Designing a minibinder for a YqgE/AlgH family protein

The target is a YqgE/AlgH family protein from a Planctomycetota bacterium.

Target sequence: MPRRRSGDPMPSRSSRAGTVVNEASMGSLSGHLLVAAAKLNDPNFSRTVVLLVEHDRGGALGLVLNRPGAESLDRVWDESANGPCPADVVVMNGGPLEGPLLALHANPVMTERDIVPGVFLAMRKDLVVTLVRDNHAPLLVFAGYSGWGAGQLDAEVAAGDWRIAPATSDFVFGDSDSLWQRATTHVADTNLAAALRIKHRPAKPWHN

Starting binder: PDYSYLLEDYDFSPEKQEVIAEIAEEHRAQAEREGRDPDGAALRLYLAAIEFAQGMTPEEVEAFFSPR

Predicted complex (target, then binder):
Amino acid sequence: MPRRRSGDPMPSRSSRAGTVVNEASMGSLSGHLLVAAAKLNDPNFSRTVVLLVEHDRGGALGLVLNRPGAESLDRVWDESANGPCPADVVVMNGGPLEGPLLALHANPVMTERDIVPGVFLAMRKDLVVTLVRDNHAPLLVFAGYSGWGAGQLDAEVAAGDWRIAPATSDFVFGDSDSLWQRATTHVADTNLAAALRIKHRPAKPWHN
Amino acid sequence: PDYSYLLEDYDFSPEKQEVIAEIAEEHRAQAEREGRDPDGAALRLYLAAIEFAQGMTPEEVEAFFSPR
Repeated sequence: MPRRRSGDPMPSRSSRAGTVVNEASMGSLSGHLLVAAAKLNDPNFSRTVVLLVEHDRGGALGLVLNRPGAESLDRVWDESANGPCPADVVVMNGGPLEGPLLALHANPVMTERDIVPGVFLAMRKDLVVTLVRDNHAPLLVFAGYSGWGAGQLDAEVAAGDWRIAPATSDFVFGDSDSLWQRATTHVADTNLAAALRIKHRPAKPWHN
Repeated sequence: PDYSYLLEDYDFSPEKQEVIAEIAEEHRAQAEREGRDPDGAALRLYLAAIEFAQGMTPEEVEAFFSPR
């Protein structure tokens, strides 16, 4: 249930800054990784890394990158239409919500939706089939997805459930078994580097 | 883009598919007014309909999914 809107018909304060920043057009973690904090114990998300396909004030959509699913591709593959089912394709569990098969891939000619440089999302069934059949590596196929309602992801981030990093093709398509640890280490290193650039002011050990 | 193709493999009557498509356009319009991504809003709506709306009547779909 959404809260009362704040009466956002007051854009005049924005015009005083010269360049108006439309908050509704910013504020997006799309193209970022959610890295589950060690304390997050929800069985669907513990030790996961989620690629956010889409996020704004209205909600979010993501794919868990590092959970192999129980389903085999051949259960949904129509060999009469598509030819033999490719062997050894792991279908990832992208999250707890049921949906169509989705694919992340790196072929810029066959994209439906750009996520970050070198990472594209395919949702149309014929495109997913073509990517799989023609072995367009790198490729991840997902059954299920993760969704957040309005404000829900923002609240979870504020509560410390998730750490955030920009997604890269190396993280998305790299080894899924080590992904959580690599992303956790990356966030920790980035935070340390930012802290070491504290611009101030150590003006005081000599104060005595 | 038109994401209505996402519904084709699921248990949606033509009437319910049409209701969902109308609501998706309302979500696009709301997202545009709020400076959000209208295509992203529509995508989230269609995926939510797959998860939650297959067992609803068209009236329940309209009540549950209509934007504010």

All structures and effects described here are predictions from computer models, and none has been tested in the laboratory.

1. The first candidate is L47K. In helix 3 of the binder, L47 rests against target L61, P100 and Y145. The substitution is predicted to diminish binding sharply. No reliable bound arrangement emerges, probably because lysine brings a charge into a largely nonpolar patch.

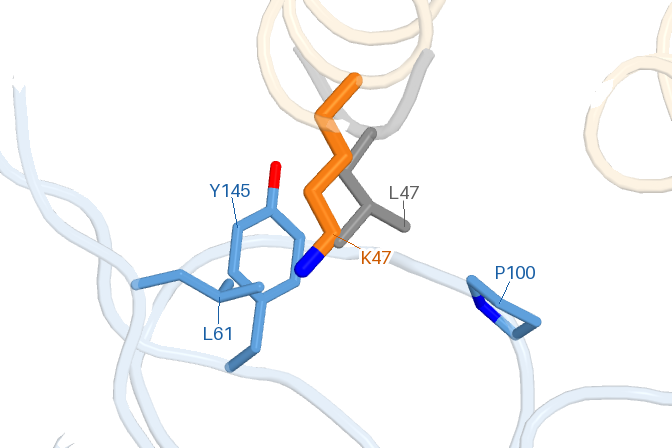
L47K overlaid on the starting pose near target L61, P100 and Y145, with the old side chain gray, the new one orange and target residues blue. Here and below, any dashes link polar atoms that lie close in one sampled model; only those that persist from model to model count as bonds in the text.

2. A48P replaces the neighboring alanine, which only grazes target Y145. It is predicted to boost binding and becomes the current lead. The binder shifts: P48 meets target M10, and binder L6 settles against target M123 and R124, while binder D9 loses its salt bridge to target K125. Proline usually strains a helix, so the benefit may come from this repositioning.

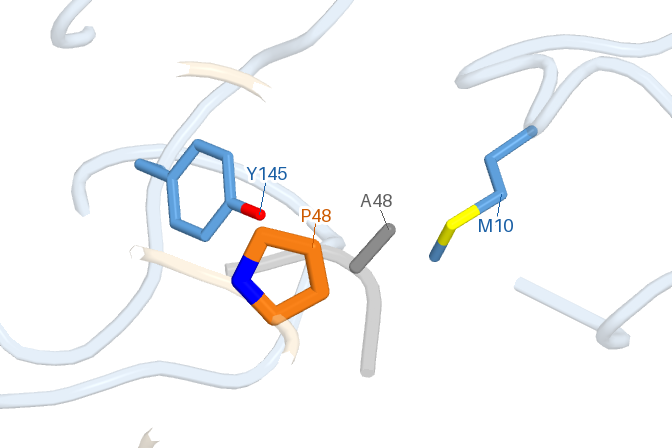
A48P with target M10 and Y145.

3. Next comes R44H/F52D, both in helix 3. R44 forms salt bridges with target E54 and D56, whereas F52 just brushes target E98. Predicted binding diminishes. In an altered pose, H44 lies against target G59, A60 and L61 without either bridge, and D52 makes no lasting contact. The lost charge pairing is a plausible cause, though F52D may contribute.

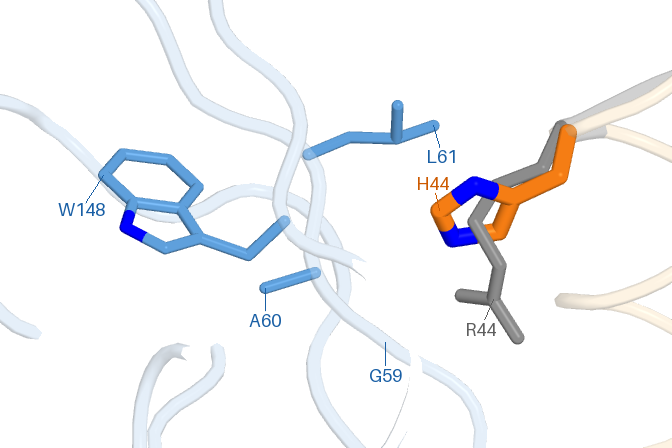
R44H with target G59, A60 and L61, the earlier binder overlaid on the new pose.

4. R36D/I50W changes a loop arginine lying against target R57 and G58 and a helix 3 isoleucine touching target P100. The pair is predicted to diminish binding greatly, and no dependable complex is found. Aspartate might be repelled by nearby target D56, or tryptophan might be too bulky.

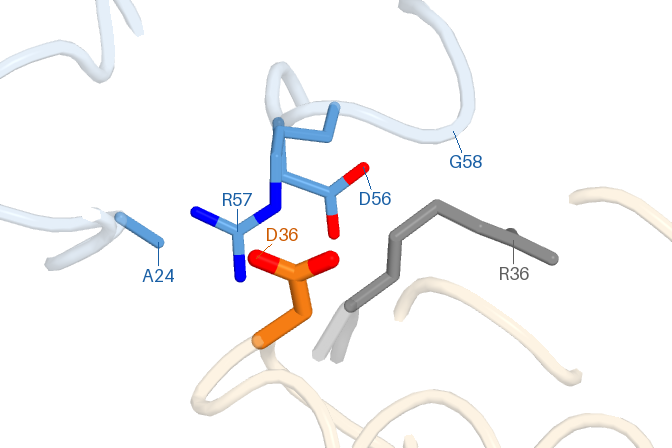
R36D with target D56, R57 and G58.

5. R36K/D37Q revisits that loop. Beside R36, binder D37 makes a backbone hydrogen bond to target D56 and sits close to the like charges of target E54 and D56. Modelled binding diminishes steeply, with the binder's placement left uncertain. The earlier contacts do not explain why such mild changes cost so much.

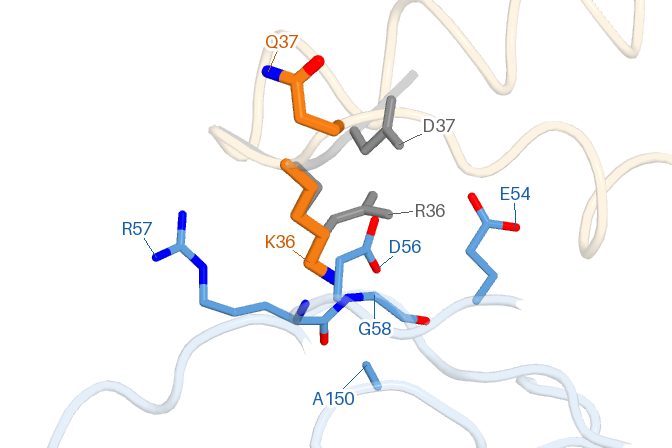
R36K/D37Q overlaid on the lead's pose near target E54, D56 and R57.

6. In G40H/F64L, the helix 3 glycine has a backbone hydrogen bond to target E54, and F64 in helix 4 has no regular partner. This candidate is predicted to diminish binding. H40 presses against target E54 without that bond, binder L47 leaves target L61, and L64 stays off the interface. Crowding where glycine allowed a close approach is one possible reason.

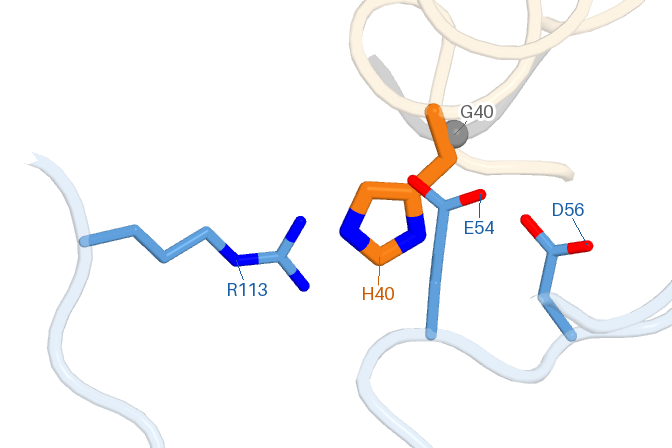
G40H with target E54, D56 and R113.

7. E51Q/F64L pairs the same helix 4 substitution with one in helix 3, where E51 touches target E98 and G99, placing two acids together. The combination is predicted to boost binding and is now the current lead. Q51 keeps both contacts without the repulsion, and L64 again has no partner. Charge relief may help, but neither substitution is tested alone.

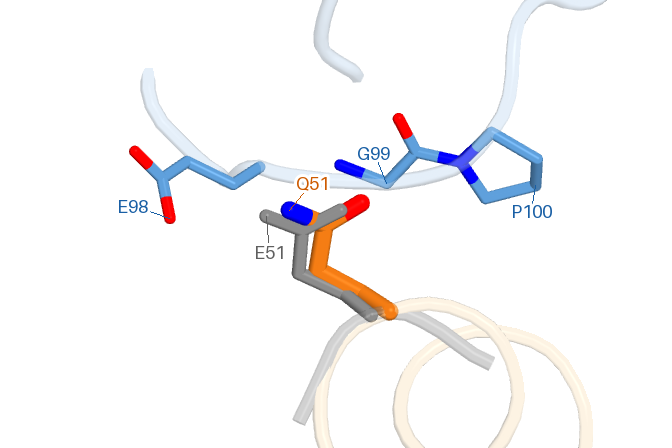
E51Q with target E98, G99 and P100.

8. P1M/E62R alters the N-terminus and helix 4, where neither residue contacts the target consistently. A boost in binding is predicted, and both substitutions join the current lead. M1 reaches target E112, while R62 stays out of contact. The binder moves, giving up some helix 1 packing and forming salt bridges from R36 to target D56 and from D37 to target R113. These may explain the gain, whichever substitution brings them about.

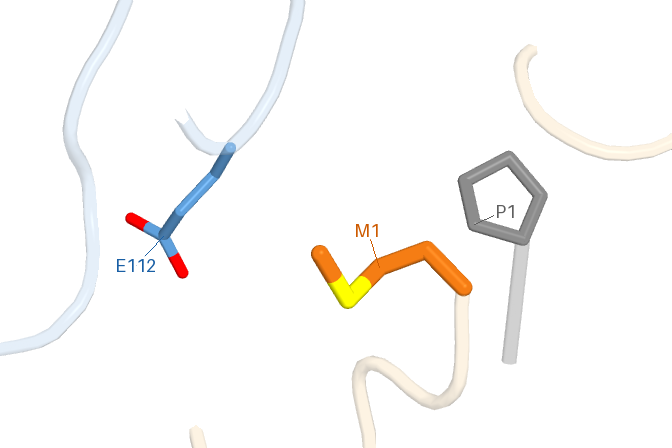
P1M with target E112.

9. Y5S/D39Y follows. In helix 1, Y5 hydrogen-bonds to target E112 and leans on target R124; in helix 3, D39 skims target R113. Binding is predicted to diminish drastically, and the model cannot dock the binder with confidence. Serine may be too small to replace the ring, though the added bulk at 39 could also interfere.

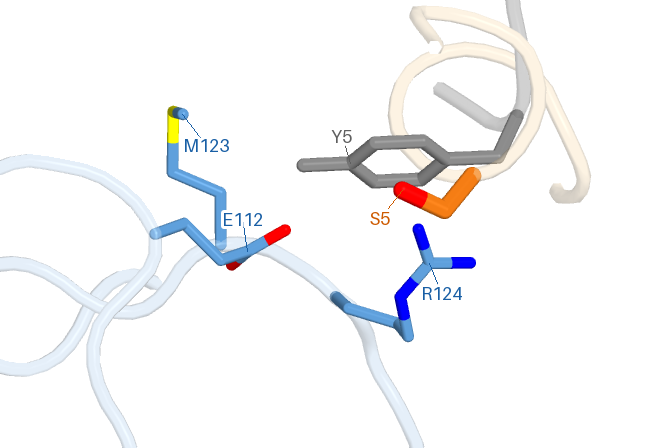
Y5S overlaid on the lead's pose near target E112, M123 and R124.

10. Y5I/L43A changes the same tyrosine along with a helix 3 leucine that sits against target L61 and M123. This is predicted to diminish binding severely, again without a trustworthy arrangement. Losing the flat ring, the leucine's hydrophobic coverage, or both could be responsible.

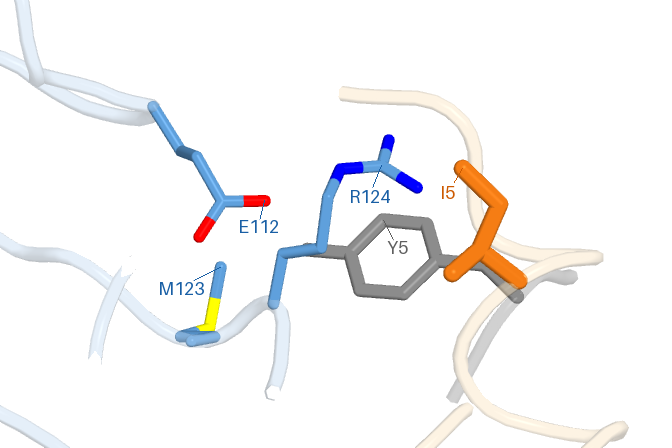
Y5I overlaid on the lead's pose near target E112, M123 and R124.

11. E34V acts on helix 2, where E34 makes a backbone hydrogen bond to target R57. Predicted binding diminishes by a wide margin. V34 has no persistent contact, and binder R36 loses its bridge to target D56. Branched valine suits helices poorly and may unsettle the adjoining loop, while also removing an acid near the target's arginine.

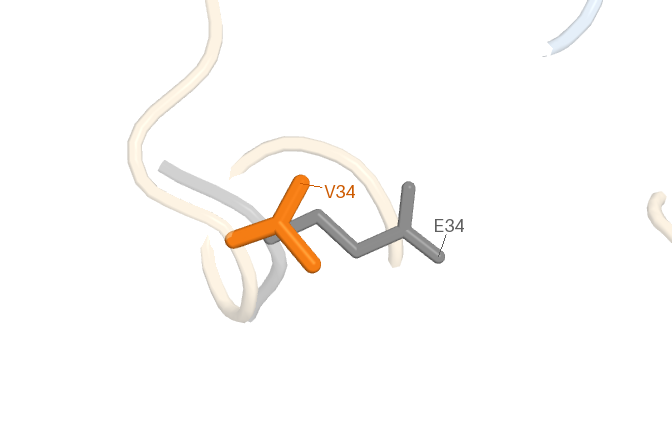
E34V, with the earlier binder overlaid on the new pose and no target residue near enough to draw.

12. In Y3E/L47I, the N-terminal loop's Y3 touches target M123, and L47 lies against target P100 and Y145, with a backbone hydrogen bond to the latter. The pair is predicted to diminish binding greatly. E3 pairs with target R113 and I47 adds target L61 and M123, but the binder slides. Its D37 loses target R113, and its L43 and R44 leave target L61. The new contacts apparently fail to replace the old ones.

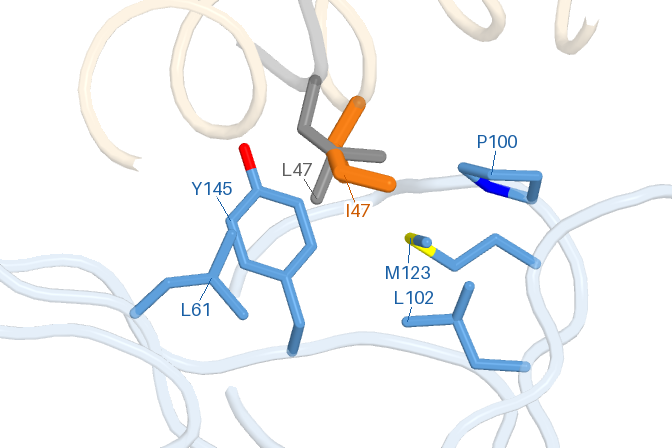
L47I with target L61, P100, M123 and Y145.

13. R36Y/Q51E replaces the arginine that bridges to target D56 beside positively charged target R57, and the glutamine that hydrogen-bonds to the backbone of target E98. Predicted binding is essentially unchanged, and the current lead stays. Y36 spreads over target S28, D56 and R57, while E51 keeps the hydrogen bond but restores the repulsion. Binder R44 also loses its bridge to target E54. Gains and losses may cancel, or each may be minor.

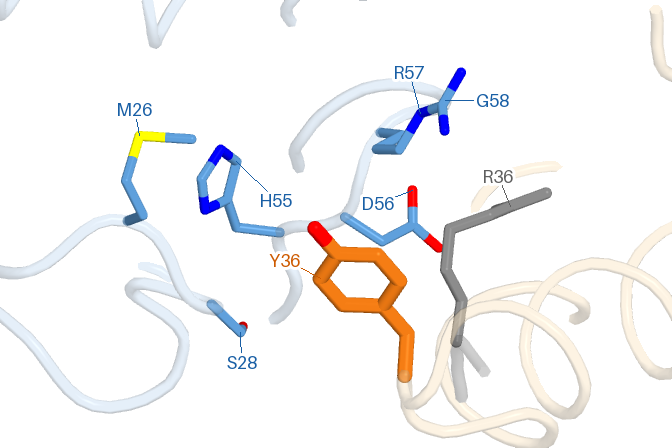
R36Y with target S28, D56 and R57.

14. L47V/P48L changes adjacent residues: L47 touches target P100 and Y145, and P48 only glances off the latter. The candidate is predicted to diminish binding heavily. V47 contacts target L61 and Y145 but misses P100, and L48 finds no partner. Binder I50 and F52 lose target P100 and L97, respectively. A shorter side chain, the loss of proline, or both may unseat this part of helix 3.

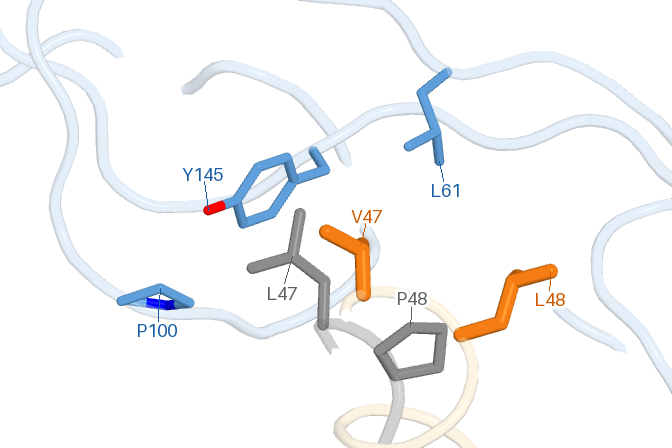
L47V/P48L with target L61, P100 and Y145.

15. Next is L6V/R44K. In helix 1, L6 lightly touches target P100 and M123, while R44 bridges to target E54 and D56 and lies along target G58 to L61. A large drop in binding is predicted. The binder shifts, and V6 meets target M123. K44 keeps the bridge to target D56 and packing with E54 and L61, but loses the rest. Arginine's broad, flat tip may matter beyond its charge, although L6V could share the blame.

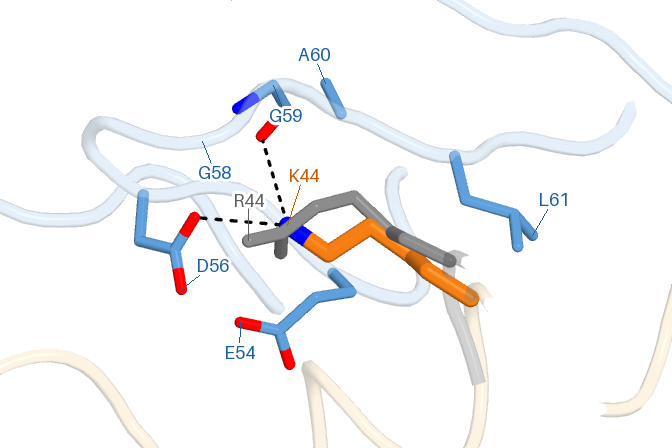
R44K with target E54, D56 and G58 to L61.

16. Q51R replaces the glutamine hydrogen-bonded to the backbone of target E98. It is predicted to diminish binding sharply. R51 forms a salt bridge with that glutamate, but the backbone bond disappears and the binder moves. Since glutamine and glutamate can both make that bond, fit seems to matter more here than opposite charge.

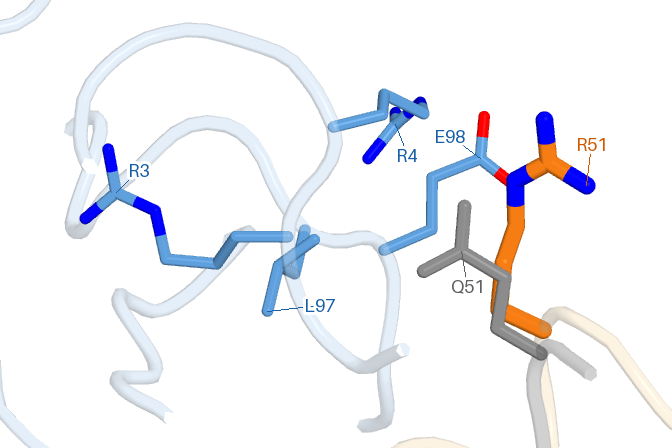
Q51R with target R3, R4, L97 and E98.

17. Y5F removes the hydroxyl from the tyrosine that hydrogen-bonds to target E112 and rests on target R124. Predicted binding holds about level, so the substitution is not kept. F5 lacks the hydrogen bond but lies against target M123 and R124, suggesting that the ring supplies most of this position's value.

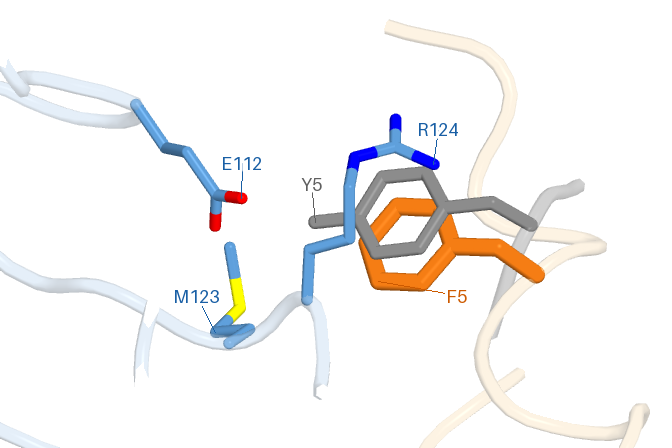
Y5F with target E112, M123 and R124.

The best design overall is candidate 8, carrying P1M/A48P/E51Q/E62R/F64L. It is predicted to bind far better than the starting binder, with a confidently modelled interface.

Final binder: MDYSYLLEDYDFSPEKQEVIAEIAEEHRAQAEREGRDPDGAALRLYLPAIQFAQGMTPEEVRALFSPR

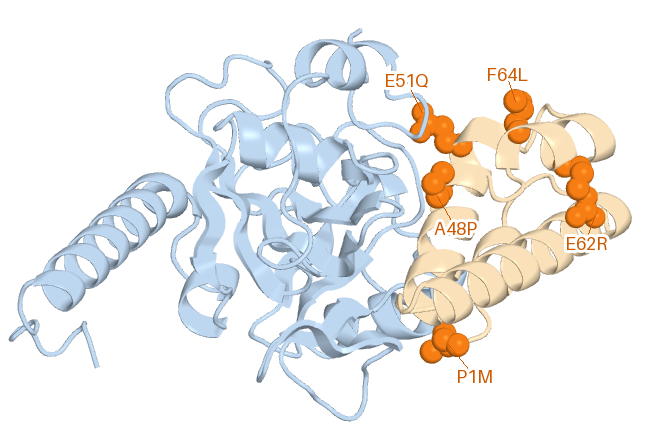
The final complex, with the target pale blue, the binder pale orange and the side chains that differ from the start as orange spheres.

For this target, the predictions favor an interface built around binder helix 3. Leucines at 43 and 47, with isoleucine at 50, cover the nonpolar patch of target L61, P100, M123 and Y145. Arginine at 44 pairs with target E54 and D56, proline at 48 appears to improve the seating, and glutamine at 51 reaches the backbone of target E98. Outside that helix, the models favor an aromatic ring at 5 against target R124, glutamate at 34 near target R57, and aspartate at 37 facing target R113. Position 36 accepts arginine or, in the one pairing tried, tyrosine.

The clearest things to avoid are lysine at 47, valine at 34 and arginine at 51, each predicted to be very costly alone. Paired substitutions also caution against replacing R44, enlarging G40, shrinking L43, putting isoleucine or valine at 47, or losing the ring at 5. A new salt bridge is not enough if it disturbs the surrounding fit.